Student: The target is a VapC family toxin from a type II toxin-antitoxin system: MDIVIDTSALIAVIVNEPEREKVIELTTGNTLIGPGSIPWEIGNAFSAMLKRDRLGLEEAQRGLEIFKSIPLRYIDPDFVNAVSISKQTKMYAYDAYFLDCALRQKAPLLTLDSRLKETAQNLKISTLEV

The starting minibinder, 93 residues long, is: EVSETVTVDGKTYTAYVRLDENGKIVPRVKDENGKEVKLWQVKVVPDEKGNGKAKLALLFLDKDKNLVVLFFDVDANKKTLDAKIKFEKALIN

Backbone model:
């Protein structure tokens, strides 16, 4: 089935956060989809890690190669609808893109962000339990 | 049909690649004890020239729960599978 995967879940797999194994379990045998903003968010996340000295440049480059190897199908968000969702839910637009994609694709959302997860549930979007 | 053995950080894997009845690339991986490894994700990027070549990425957890990514060049016409870039252990502090 199709699963909308957000940046928090992707990062957990790539940088070996505690949730890695569960995210892999939930996504094995499924197609990963999401908004085209994901690569920009991934780049920003690695930049932030470099600034905090959590990893070195070589490790960040390896993480980006891992990200590129993950098969993701990108879905264009409806930006007008996403902004409406952002206003309604008080989420930033980048989070609203995930909500918009999940609604329009009728696909469950996999996120490690509890606020985004609760917001999705309030919109009657199915969420996967990590 | 075609296979290639690689060693990553002291661990040995054998990747097998075949084509199914629809011409789709179907990979398998076995560890050094011959046990089949459960693949998380597989990415196949066919060559745009339609020349039977493709780039293949296989992602899975090893027995120590480290993320392993194996990269191969596939040539269906020459029946070859060449390891290109491989790494074990995603990012750690």
């Amino acid at each position: 089935m199709d699963i909308v995967i957000d940046t928090s879940a992707l990062i957990a797999v790539i940088v070996n956060e505690p949730e890695r194994e569960k995210v892999i379990e939930l996504t094995t045998g499924n197609t990963l989809i999401g908004p085209g903003s994901i690569p920009w968010e991934i780049g920003n996340a690695f930049s932030a890690m470099l600034k905090r000295d959590r990893l070195g440049l070589e490790e960040a480059q390896r993480g980006l190669e891992i990200f590129k190897s993950i098969p993701l199908r990108y879905i264009d968000p409806d930006f007008v609808n996403a902004v409406s969702i952002s206003k309604q839910t008080k989420m930033y637009a980048y989070d609203a893109y995930f909500l918009d994609c999940a609604l329009r694709q009728k696909a469950p959302l996999l996120t490690l962000d509890s606020r985004l997860k609760e917001t999705a549930q309030n919109l009657k979007i199915s969420t996967l339990e990590v | 049909e075609v296979s290639e053995t690689v060693t990553v950080d002291g661990k040995t894997y054998t990747a097998y690649v075949r084509l199914d009845e629809n011409g789709k690339i179907v990979p398998r991986v076995k560890d050094e004890n011959g046990k089949e490894v459960k693949l998380w994700q597989v990415k196949v990027v066919p060559d745009e020239k339609g020349n039977g070549k493709a780039k293949l990425a296989l992602l899975f957890l090893d027995k120590d729960k480290n993320l392993v990514v194996l990269f191969f060049d596939v040539d269906a016409n020459k029946k070859t599978l060449d390891a290109k870039i491989k790494f074990e252990k995603a990012l750690i502090n």

Where do they meet?

Tutor: The site spans two helical stretches of the target, one carrying V13, I14, R20, E21, I24 and T27, the other R62, E65, I66, K68 and S69. Nearby lie its strand residue L32 and loop residues T28 to N30, I70 and P71. The binder faces them with its strands. All structures and outcomes here are computed, not measured.

Student: What does W40I/A57N do to the binder?

Tutor: This mutant is predicted to bind far worse. W40 lies against target V13, I24, T28 and I70 and hydrogen bonds to T27, whereas A57 only grazes target S69. Isoleucine is smaller and cannot make that bond, so losing the tryptophan is the likelier cause. The mutant cannot be placed reliably, though, so its contacts are unknown.

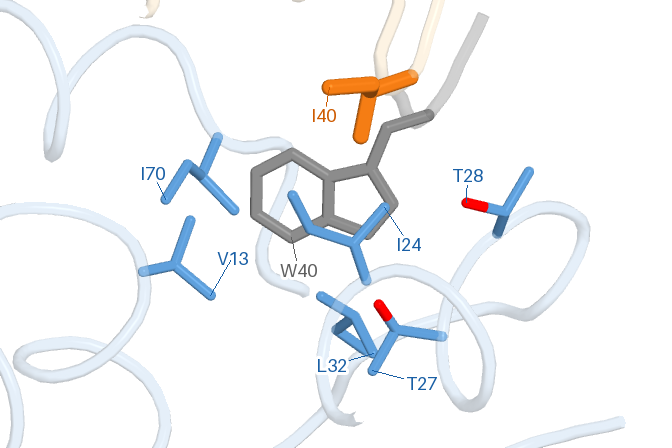
W40I beside target V13, I24, T27, T28 and I70, with the old side chain gray, the new one orange and target residues blue. Here and below, any dashes link polar atoms that lie close in one sampled model; the discussion ignores those that don't recur across predictions.

Student: And K43E/L67H?

Tutor: Predicted binding is much worse. Binder K43 donates a hydrogen bond to the backbone of target K68. Glutamate still rests on target S69 and P71 but cannot be that donor. H67, like the leucine, skims target V13, R20 and I66, now bringing polarity to a largely greasy patch. Either change could be responsible.

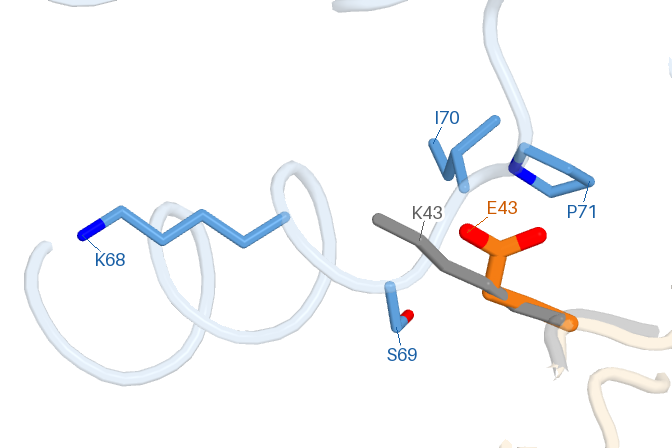
K43E with target K68, S69, I70 and P71.

Student: What about L67M/A90V?

Tutor: It is predicted to bind about as well as the start, which remains the working design. M67 settles against target I66, and V90 reaches target E59 and R62, where the old residues made only glancing contacts. Both keep their hydrophobic character, but touching more of the target brings no evident gain.

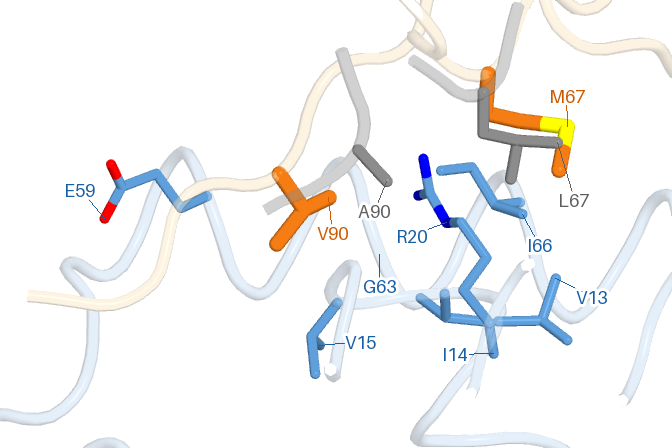
A90V and L67M near target V13, R20, E59 and I66.

Student: How does P46E/F71L fare?

Tutor: It is predicted to bind better and becomes the working design. Binder position 46 stays clear of the target, and L71 has less contact with target S69 than the phenylalanine had. Elsewhere, binder F87 comes to rest on target R62. Replacing a proline might help strand 4, but the contacts do not really explain the gain.

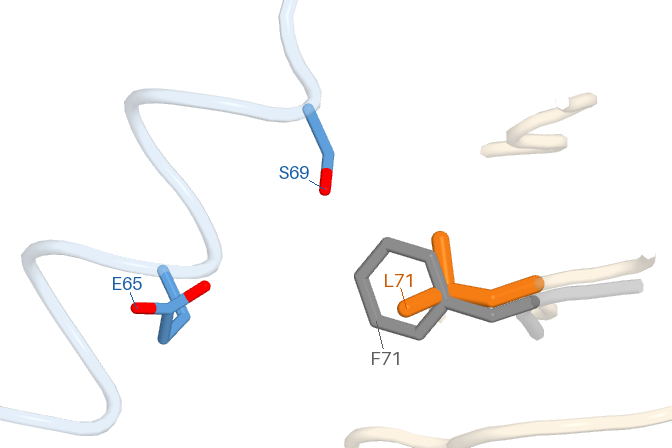
F71L with target E65 and S69.

Student: On that background, what of K30E/K49E/A83V?

Tutor: Predicted binding hardly moves, so these are not kept. None of the three positions has a lasting contact with the target, before or after. A hydrogen bond appears between binder N66 and target N16, with no apparent benefit.

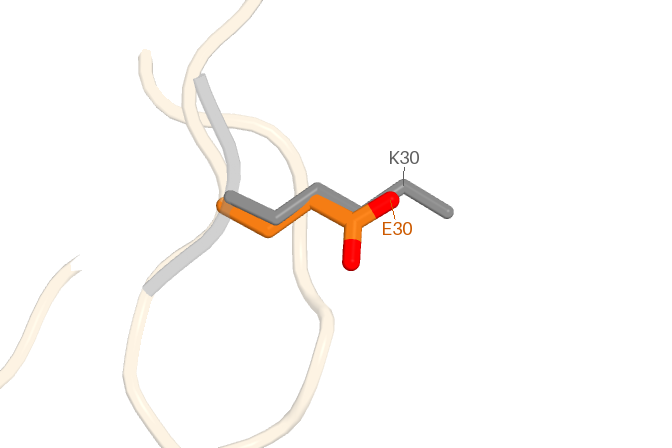
K30E, with no target residue close enough to be drawn.

Student: And L61V/L67P/I92N?

Tutor: That mutant is predicted to bind far worse. L61 covers target E21 and I24, while the shorter valine only brushes I24. N92 gives up the isoleucine's contact with target V15. P67 does meet target R20, but proline lacks the backbone NH used in strand pairing and may distort strand 6. The three effects cannot be separated.

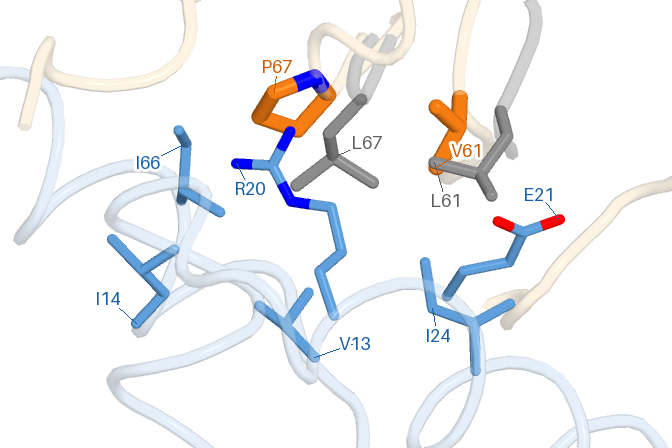
L67P and L61V near target V13, R20, E21, I24 and I66.

Student: What if only K30E/A83V are changed?

Tutor: The prediction is essentially unchanged, and the working design stays. Both positions remain away from the target. Binder Q41 loses its hydrogen bond to the backbone of target T27, while binder N66 and A90 reach target N16, so contacts can shift without altering the outcome.

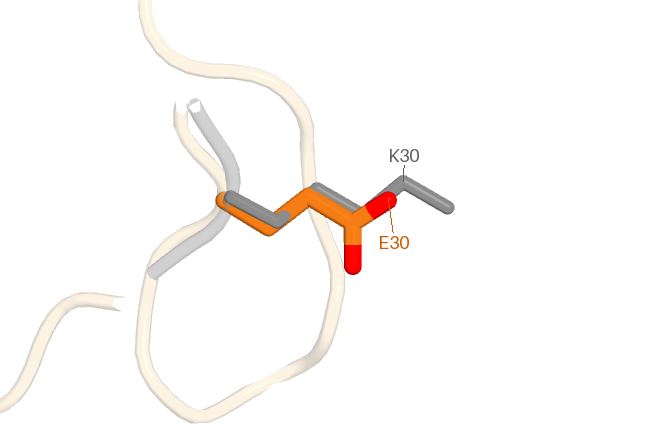
K30E, shown without target residues because none lies near.

Student: What happens with N66D/F87I?

Tutor: It is predicted to bind about the same and is not carried forward. Binder N66 only skims target R20, whereas the negative aspartate forms a salt bridge with it and hydrogen bonds to target N16. I87 keeps the phenylalanine's contacts with target R62, E65 and I66. The bridge may merely repay the cost of shedding water.

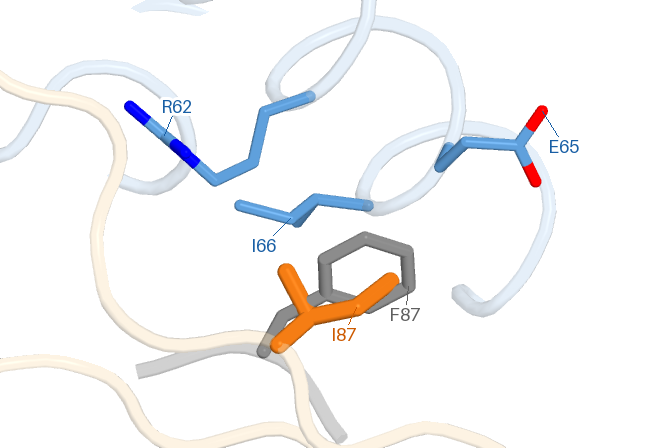
F87I against target R62, E65 and I66.

Student: And Q41L/V42P/K43S, all in strand 4?

Tutor: The prediction is for much worse binding. Q41's amide hydrogen bonds to the target backbone at T27 and N30. Leucine keeps the contacts with target L32 and P71 but cannot make those bonds. S43 is too short to reach the backbone of target K68 and also leaves S69. P42 loses a faint touch on target P71 and may bend the strand.

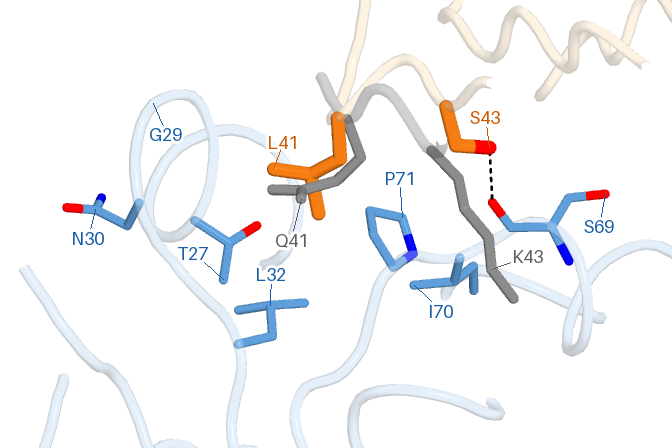
Q41L and K43S near target T27, N30, L32, S69 and P71.

Student: How about K43R/L67Q?

Tutor: This mutant is predicted to bind far worse as well. Arginine preserves the bond to the backbone of target K68 and the contacts with S69 and P71. Q67 remains at the margin, now near target V13, N16 and I24, and binder F87 leaves target R62. I suspect the polar residue at 67, since the mutant with methionine there holds up, but arginine's bulk could matter too.

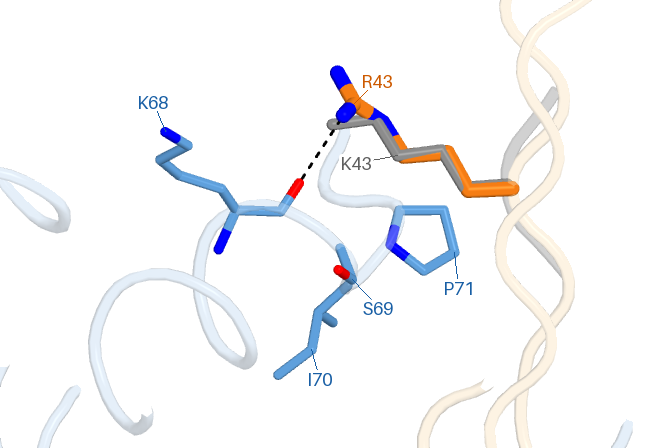
K43R with target K68, S69, I70 and P71.

Student: What does Q41L/L61F/L91S do?

Tutor: Binding is predicted to be worse. L41 again forfeits the bonds to target T27 and N30, and binder K43, though unchanged, loses its bond to K68. F61 stays on target I24, exchanging E21 for R20. S91 trades contact with target E59 for a hydrogen bond to N16. The lost bonds from strand 4 are a plausible cause.

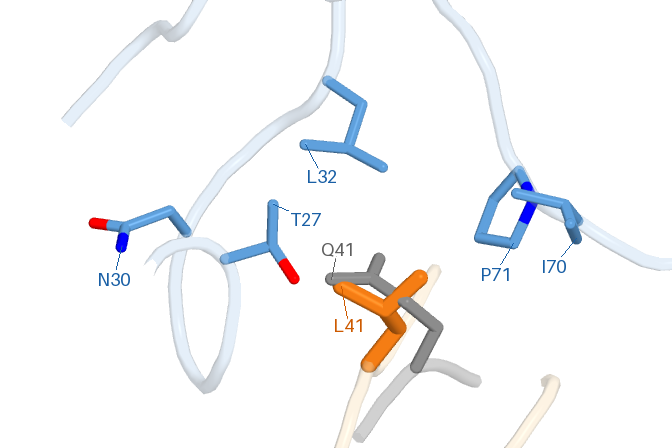
Q41L near target T27, N30, L32 and P71.

Student: And L59F/L71D/A90F?

Tutor: It is expected to bind much worse, even though both phenylalanines touch more of the target. F59 adds target I70 to S69, and F90 spreads from target I14 onto V15, E59 and G63. D71 loses the light contact with target S69, and binder Q41 loses its bond to T27. The rings may crowd the interface, or aspartate may suit its strand poorly.

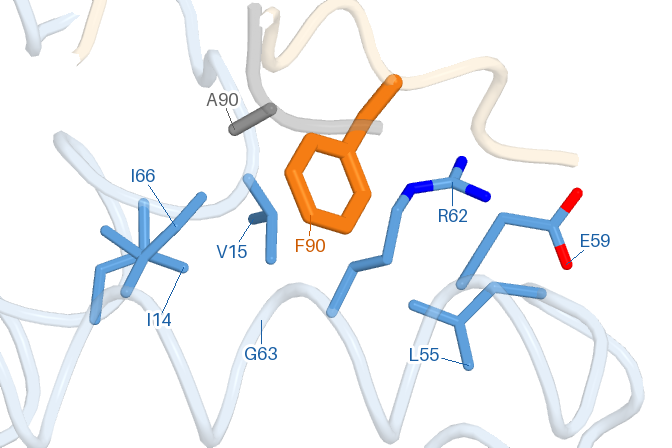
A90F among target I14, V15, E59 and G63.

Student: What about Q41N/K43I/F87L?

Tutor: Far worse binding is predicted. Asparagine keeps an amide but is one carbon shorter, and it misses target T27, N30 and L32, retaining only P71. I43 still lies on target S69 and P71 but cannot bond to K68. L87 loses target R62, E65 and I66. Reach seems to matter at 41 as well as polarity, though that change is not isolated.

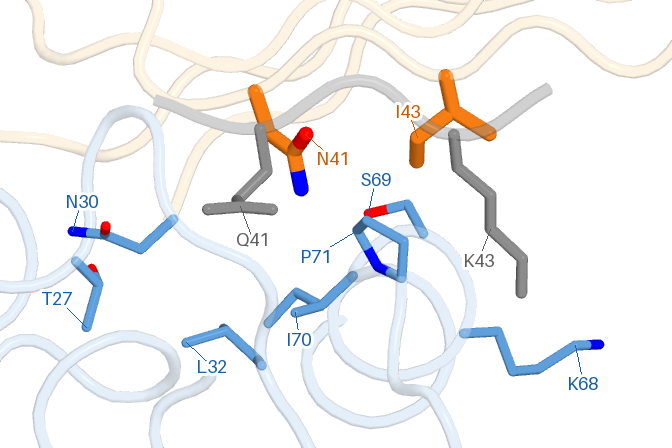
K43I and Q41N near target T27, N30, L32, K68, S69 and P71.

Student: And K30E/K49E/L81G?

Tutor: This one is predicted to bind far better and becomes the working design. None of these positions holds a contact with the target, before or after, yet the interface shifts. Binder F87 leaves target R62, E65 and I66, binder K89 forms a salt bridge with E65, and L91 leans on E65 too. Binder L67 closes onto target V13.

The two glutamates make no difference alongside A83V, which points toward L81G. A flexible glycine may let strand 7 reposition, but it is never tested alone.

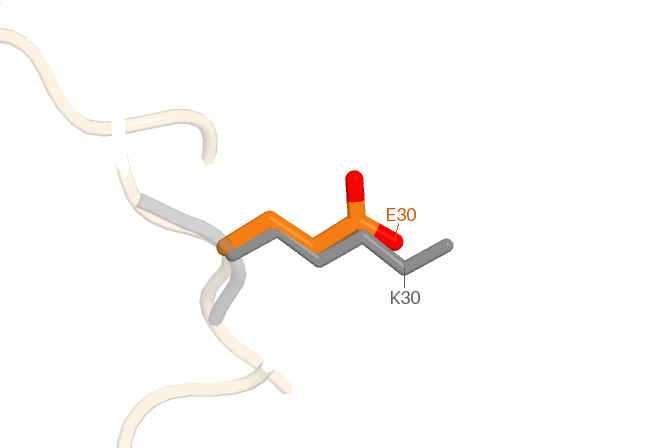
K30E, with no target residue near enough to appear.

Student: From there, what does V42K/L61Y do?

Tutor: It is predicted to bind worse. K42 grazes target P71 just as valine does. Y61 adds target E21 to the leucine's R20 and I24, but binder L67 loses target V13. The larger ring may displace its neighbor, or the strand may miss valine, a good strand former.

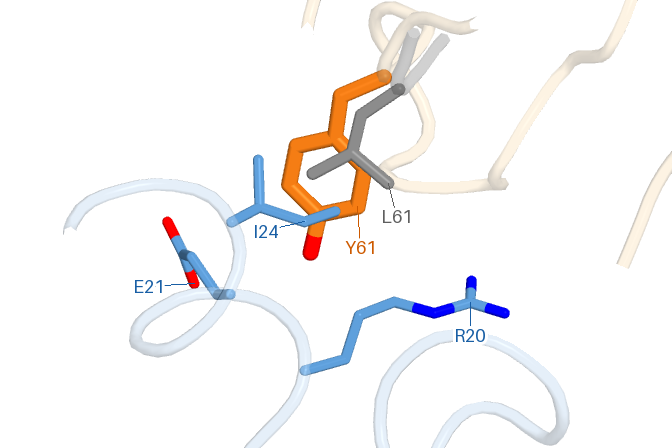
L61Y with target R20, E21 and I24.

Student: And W40Y/L61S/V69A?

Tutor: Predicted binding is worse here too. Tyrosine keeps the hydrogen bond to target T27 and the contacts with I24 and T28, but no longer reaches V13 or I70. S61 loses target R20 and only skims I24, and A69 loses target I66. Each side chain shrinks, probably leaving hydrophobic target surface less well covered.

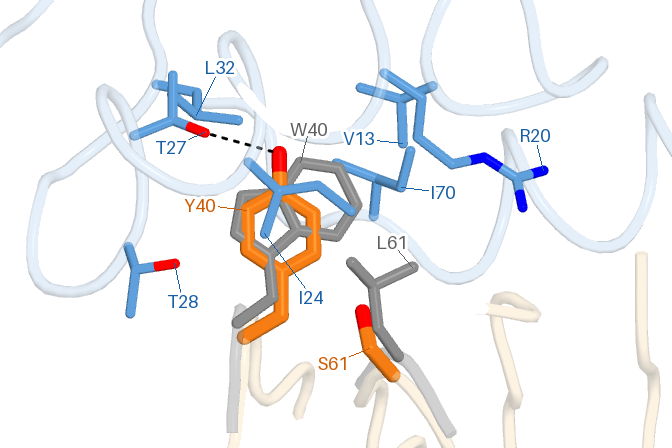
W40Y and L61S near target V13, R20, I24, T27, T28 and I70.

Student: Which design is best overall?

Tutor: The one carrying K30E/P46E/K49E/F71L/L81G. It has a confidently modelled interface and is predicted to bind far better than the start: EVSETVTVDGKTYTAYVRLDENGKIVPRVEDENGKEVKLWQVKVVEDEEGNGKAKLALLFLDKDKNLVVLLFDVDANKKTGDAKIKFEKALIN

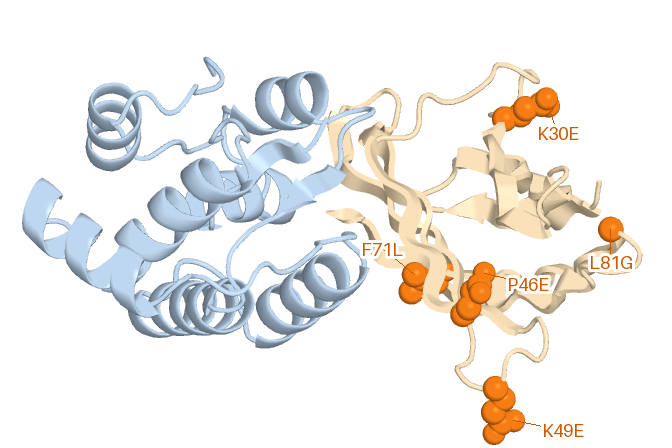
The whole final complex, with the target pale blue, the binder pale orange and side chains that differ from the start as orange spheres.

Student: So what does this target want from a binder?

Tutor: The changes come in groups, so each preference is an inference. The predictions favor a large aromatic at 40, with tryptophan spanning target V13, I24, T28 and I70 and bonding to T27. They favor long hydrogen bond donors aimed at the target backbone: Q41 for T27 and N30, and K43 for K68.

Around these, they favor medium hydrophobic side chains: L59 on target S69 and I70, L61 on I24, L67 on V13, and V69 and L91 on I66. In the best design, binder K65 and K89 pair with target E21 and E65, and glycine at 81 may help the last strand settle.

They disfavor shrinking the hydrophobic core of the interface, removing those donors, placing polar residues at 67 or introducing proline into the contacting strands. Larger rings at 59, 61 or 90 appear only in mutants predicted to bind worse, so extra contact alone is a poor guide.